# Shaping a minibinder for a DUF2911 protein

The target is a DUF2911 domain-containing protein from Bacteroidota, possibly a single domain of it, and the binder is a 63-residue helical miniprotein.

Target sequence: MQKNIWIILAVSFLFACTNNGAGKKDTEQKKEVPPAAAAGQKSIPSEISKRVGNTTIKIAYTAPAVRGRVIWGKLVPYDKIWVTGAHNATSLEIGEDFRVGNKTIPAGKYALFTIPGKEQWTVILNKNWNQHQADDYKESDDMVRLKVEPKITEQVVERLKFEIDQTGERTANVIMSWEKIRVPFSIEIL

Starting binder: MEKYNDKEFEKFKKKMKEETEFKDEDDLEQLYSFYKQLKNSKEDVDDDEVLKELIKLMKGDEQ

Computed backbone of the complex, before any changes:
Amino acid sequence: MQKNIWIILAVSFLFACTNNGAGKKDTEQKKEVPPAAAAGQKSIPSEISKRVGNTTIKIAYTAPAVRGRVIWGKLVPYDKIWVTGAHNATSLEIGEDFRVGNKTIPAGKYALFTIPGKEQWTVILNKNWNQHQADDYKESDDMVRLKVEPKITEQVVERLKFEIDQTGERTANVIMSWEKIRVPFSIEIL
Amino acid sequence: MEKYNDKEFEKFKKKMKEETEFKDEDDLEQLYSFYKQLKNSKEDVDDDEVLKELIKLMKGDEQ
């Protein structure tokens, strides 16, 4: 039997199924990591999306695993621009104008960078989403920089994951979790 | 998946494998991106000094 390993690696998404006769619901799609990927692979291309208001928030990233390493302050130094994932920059795409902090940002696709800090992280949306690592990063391309306080979790989150939690009709929290750090920020769809 | 394949990256990998615990190429690729961030923030600094600074940053939280 032939195995399509690239499918298992890249796009093993479990749609939250509200399977009904319509068949075209914009339902929340949740990524599930296959057991073999969780046990053996270093980094997994991943995607999550959520309908909020009349649009979809979509995050595409490559999810690293801890694999017994020291992450913060070692593999990922503090105070440097980080792709918030592995390899290519994490992207955030929203089909309507939206607000992060006090900035209104046009509908579009953006790189989601962070700057990890010991007490405070900076969340960055940058218009140059198509780059390897942060090699082409320019601050002049930033649409917003938002200071956030990370939360310390009791349990290790082995595989980096993004979550999108709807908080109101047109509002949601985007949450990155990896190792013992949880970094939330809010988005309002306009 | 994009990868670095230049002579500077090969030299970087060799030195990091000799001087640190990092052996995995994906880790070294990420660390090289941070090395370039440090290098771009400085002028007329020797590559070996930038590397030493990166290694020092990675050890600062172990104390």

The binder lays its second helix across a patch made mostly of target loops. Its Asp24, Asp26 and Asp27 face the target's basic Lys42, Arg67 and Arg69, while its Phe22 and Phe34 rest against the target stretch from Lys74 to Lys80. The binder's N-terminus reaches target His87, His132 and Asp135.

All structures and binding changes here come from computational modelling, not measurement. Each variant is compared with the baseline, the best design so far, and substitutions always refer to the binder.

## Variant 1

Would you expect D27V+F34A+M58D+D61K to destabilise the complex?

Result: Yes, severe destabilisation is predicted, with no reliable binding pose. Valine cannot make Asp27's salt bridges to target Arg67 and Arg69, and alanine lacks the ring that covers target Val76, Pro77 and Lys80. Either loss could matter, as could replacing Met58 beside target Lys74.

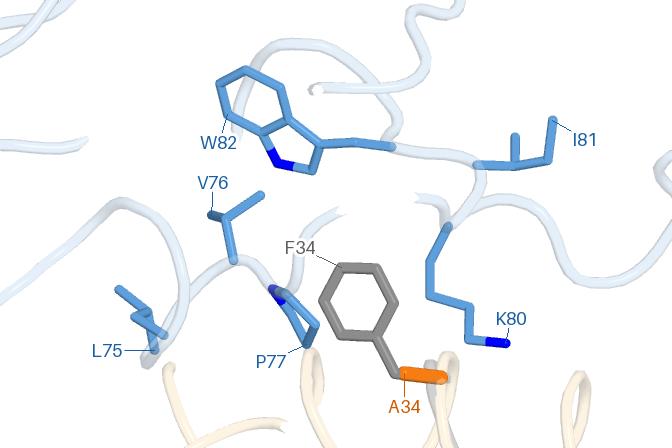
F34A laid onto the earlier pose near target Val76, Pro77 and Lys80, with the old side chain gray, the new one orange and target residues blue. Dashes in these pictures mark polar contacts in a single prediction; a bond that most other predictions lack is treated as absent in the text.

## Variant 2

How does E29K+S33T+L57I+D61F affect affinity?

Result: Predicted affinity decreases. Glu29 hydrogen bonds to target His87 and His132, whereas Lys29 finds no lasting partner. Thr33 trades a hydrogen bond to target Gln133 for one to Asp135, and the binder's Glu2 and Tyr4 lose hydrogen bonds too. This polar edge appears to loosen.

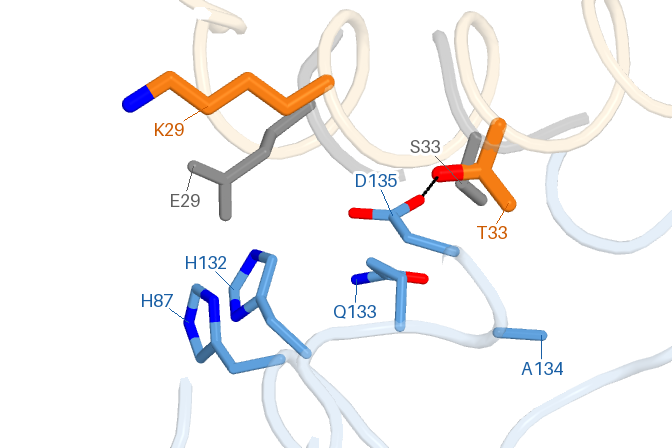
S33T and E29K near target His87, His132, Gln133 and Asp135.

## Variant 3

Is F22W+E29I an upgrade?

Result: No, a predicted downgrade. The bulkier Trp22 keeps target Leu75 but shifts from Lys74 to Arg69, and the binder's Glu21 and Met58 also lose hold of target Lys74. Nonpolar Ile29 cannot replace glutamate's hydrogen bonds, so either substitution may contribute.

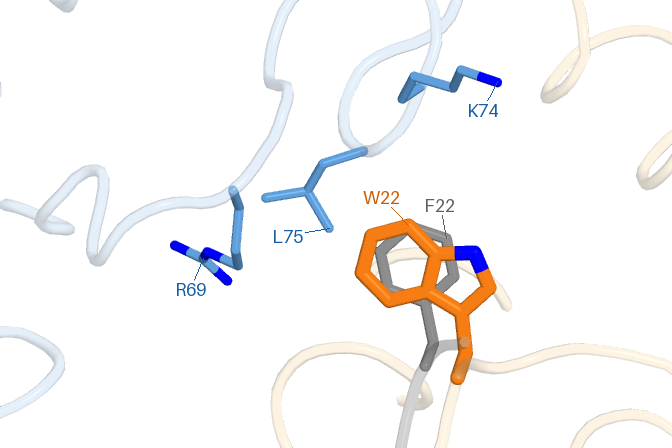
F22W beside target Arg69, Lys74 and Leu75.

## Variant 4

Would E29Y+Q30Y+F34Y+M58D destabilise the complex?

Result: Yes, it is likely much less stable, and no convincing pose emerges. In the baseline, Gln30 hydrogen bonds to the backbone of target Leu75, with Glu29 and Phe34 making contacts nearby. The tyrosines may crowd this helix face, while Asp58 gives up methionine's nonpolar packing.

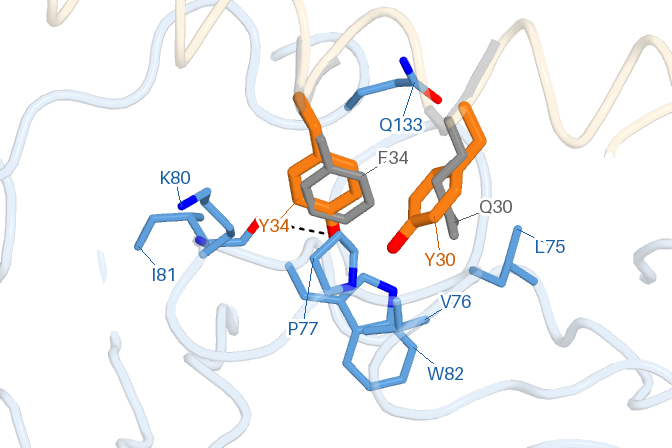
F34Y and Q30Y near target Leu75, Pro77, Lys80 and Trp82.

## Variant 5

What does Q37R+L38V do to affinity?

Result: Predicted affinity falls sharply, and the binder has no dependable placement. Gln37 packs against target Ile81 and hydrogen bonds to its backbone, a fit that the longer, charged arginine may not reproduce. Valine also has less reach than Leu38, which touches target Lys80.

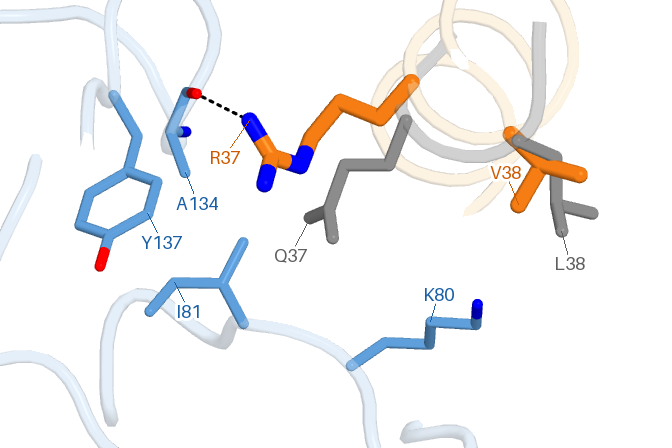
Q37R and L38V near target Lys80 and Ile81.

## Variant 6

Is Q37E+L57M an upgrade?

Result: No, a large predicted downgrade, again without a trustworthy pose. Glutamate matches glutamine's shape but lacks its amide hydrogen bond donor, which the backbone of target Ile81 may need. Leu57 only grazes the target, making Q37E the likelier cause.

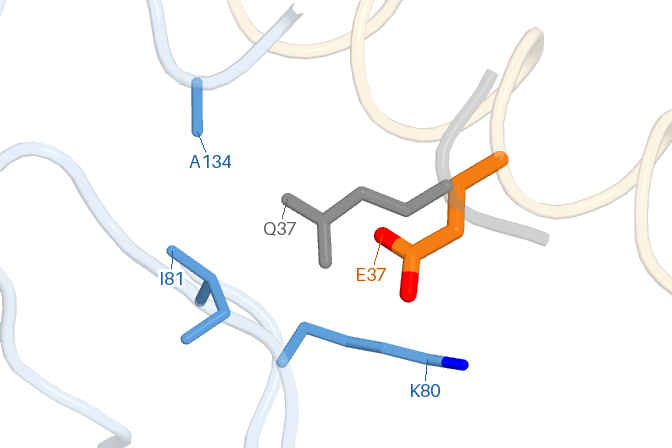
Q37E beside target Lys80, Ile81 and Ala134.

## Variant 7

Should E2Y+D26I destabilise the complex?

Result: Yes, strong destabilisation is expected, and the model settles on no clear pose. Isoleucine cannot keep Asp26's salt bridge to target Lys42 and puts a greasy group at a polar site. Tyr2 may also disturb the contact Glu2 makes with target His132.

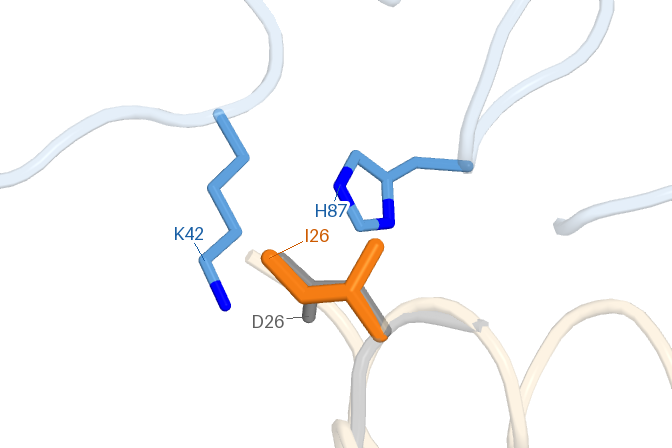
D26I near target Lys42 and His87.

## Variant 8

Evaluate the effect of N40K+L57I on affinity.

Result: Predicted affinity increases, and this becomes the baseline. Asn40 has no lasting target contact, but the longer Lys40 just reaches target Asp135 and Tyr137, where its positive charge may complement the aspartate. Ile57 remains peripheral, and Met58 gains a backbone hydrogen bond to target Lys74. Neither substitution can take sole credit.

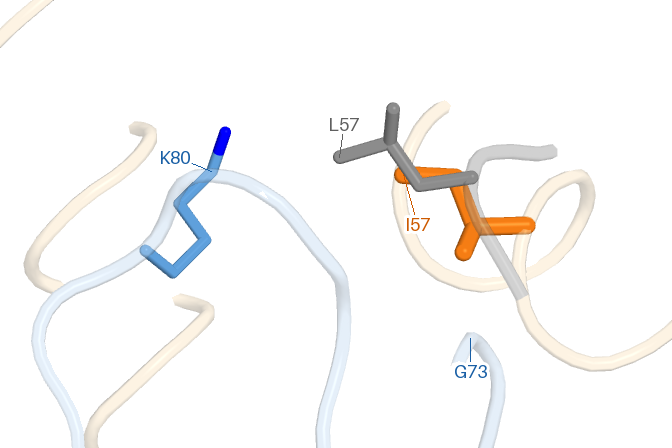
L57I near target Gly73 and Lys80.

## Variant 9

Is E2S+D26E+L38I+D46S an upgrade?

Result: Yes, a predicted upgrade, and all these substitutions carry forward. Glu26 stays against target His87 but exchanges the Lys42 salt bridge for a hydrogen bond to Ser43. Ile38 preserves packing on target Lys80, and neither serine holds the target.

Elsewhere, Asp24 pairs with target Arg67, Lys3 meets target His132 and Glu21 packs against target Lys74, although Met58 loses its new hydrogen bond. The gain may come from this overall resettling.

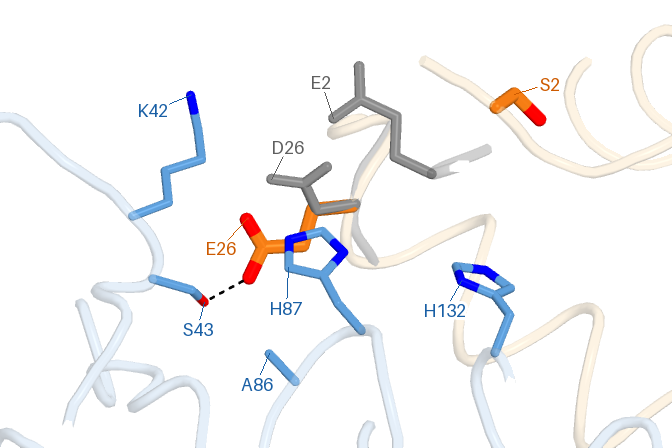
D26E and E2S near target Lys42, Ser43, His87 and His132.

## Variant 10

Would you expect E21D+D24G to destabilise the complex?

Result: Yes, the complex is likely destabilised. Asp21 keeps glutamate's charge but loses the salt bridge to target Lys74, apparently for lack of reach. Gly24 gives up Asp24's contacts with target Lys42 and Arg67. Extra hydrogen bonds from Glu26 do not seem to compensate.

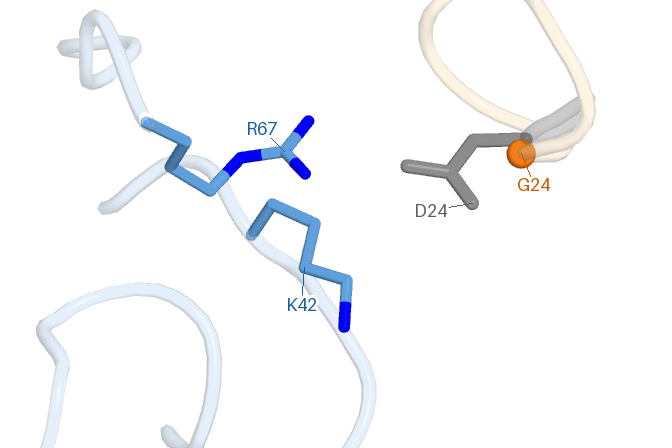
D24G near target Lys42 and Arg67.

## Variant 11

How does affinity respond to Q30R+Q37R+D47I+M58F?

Result: Predicted affinity drops steeply. Arg30 retains the hydrogen bond to target Leu75, but Arg37 loses the one to target Ile81. Phe58 packs against target Leu75 and Pro77 instead of Lys74, possibly displacing Phe22, which loses its hold on target Lys74 and Leu75.

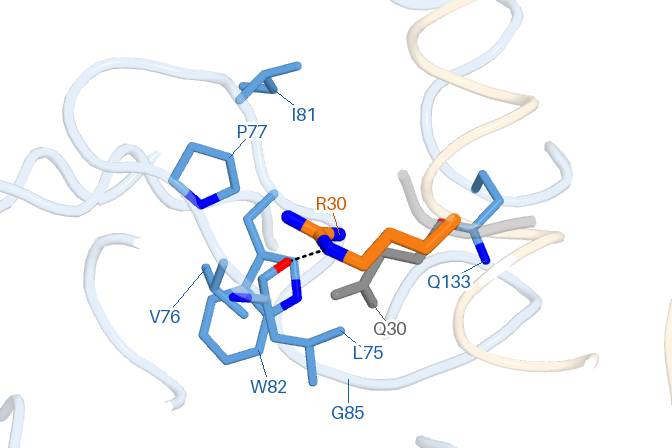
Q30R near target Leu75, Val76 and Gly85.

## Variant 12

Is E29D+Q30K+F34Y+D61E an upgrade?

Result: No, the prediction is more of a sidegrade, so the baseline stays. Asp29 hydrogen bonds to target His132 and Gln133, and Lys30 switches from the backbone of target Leu75 to that of Gly85. Tyr34 keeps target Pro77 and Lys80 but loses Val76 and Trp82. Gains and losses may cancel, and F34Y alone seems unlikely to explain variant 4.

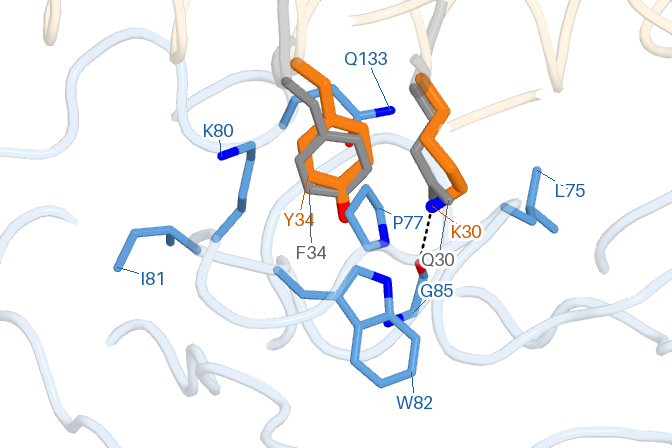
F34Y and Q30K near target Leu75, Pro77, Lys80 and Gly85.

## Variant 13

Would E21Y+F22V+F34L+D61Q destabilise the complex?

Result: Yes, the predicted loss of stability is large. Tyr21 cannot form the salt bridge to target Lys74, Val22 falls short of target Lys74 and Leu75, and Leu34 covers less surface than phenylalanine. The links from Asp27 to target Arg67 and from Gln37 to the backbone of target Ile81 also break, suggesting that the disruption spreads.

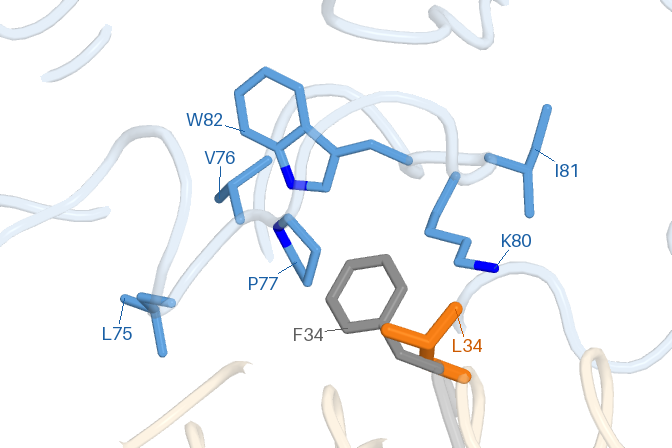
F34L near target Val76, Pro77, Lys80 and Trp82.

## Variant 14

What is the effect of F9Y+Q30M+I57L+D61E on affinity?

Result: No discernible change is predicted, and the baseline stays. Met30 replaces glutamine's hydrogen bond with packing against target Leu75 and Ala86, apparently a fair exchange. Tyr9 and Glu61 have no lasting target contact. Restoring Leu57 changes little at the interface, hinting that Lys40 matters more in variant 8.

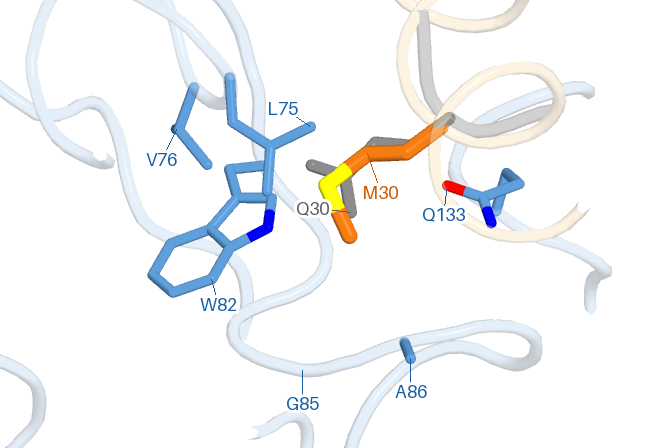
Q30M beside target Leu75 and Ala86.

## Variant 15

Is Y4W+F22K an upgrade?

Result: No, a downgrade is predicted. Trp4 keeps tyrosine's contacts with target His132 and Asp135 and adds Gln133. Lys22, however, loses the packing on target Lys74 and Leu75, and Glu21's salt bridge to that lysine disappears. Swapping a ring for a positive charge beside a basic patch is the more plausible cause.

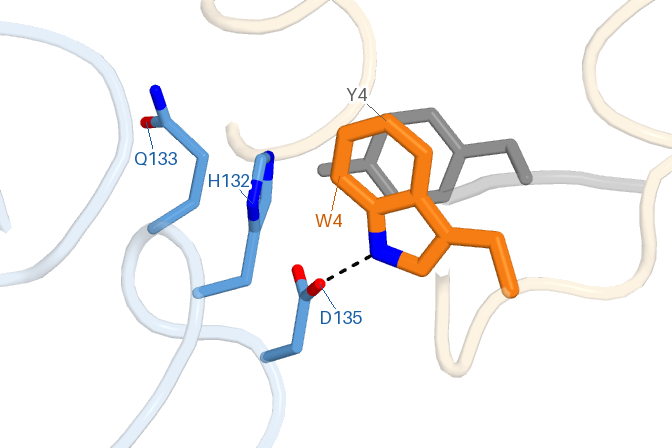
Y4W beside target His132, Gln133 and Asp135.

## The best design

Variant 9 is the best overall, carrying E2S+D26E+L38I+N40K+D46S+L57I. It is predicted to bind far better than the starting design, with a confidently modelled interface in which Lys40 hydrogen bonds to the backbone of target Asp135.

Final binder: MSKYNDKEFEKFKKKMKEETEFKDEEDLEQLYSFYKQIKKSKEDVSDDEVLKELIKIMKGDEQ

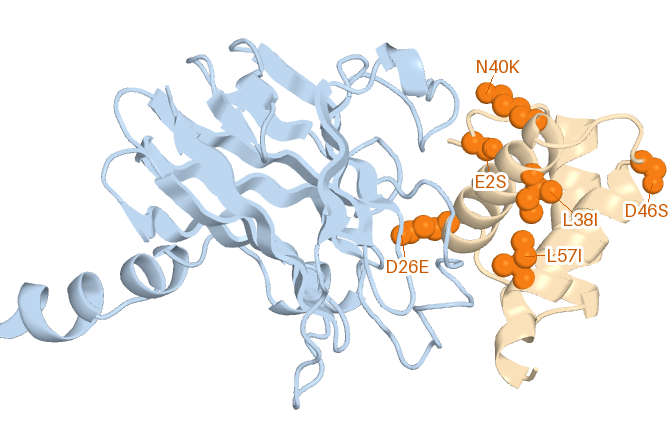
The whole final complex, with the target pale blue, the binder pale orange and side chains that differ from the start as orange spheres.

## What this target wants

The predictions favor acidic side chains at binder positions 21, 24, 26 and 27, facing the target's basic patch of Lys42, Arg67, Arg69 and Lys74. They favor phenylalanine at 22 and an aromatic ring at 34 to cover the loop from target Lys74 to Trp82, with methionine at 58 alongside. Glutamine at 37 suits the backbone of target Ile81, while the binder's Tyr4, Lys36 and Lys40 engage target Asp135.

Binder position 30 appears more tolerant, accepting lysine or methionine. Because every variant combines substitutions, the cautions are inferences: avoid a charge at 37, small side chains in place of either interface phenylalanine, a larger or charged residue at 22, and stripping or shortening the acids that face the basic patch.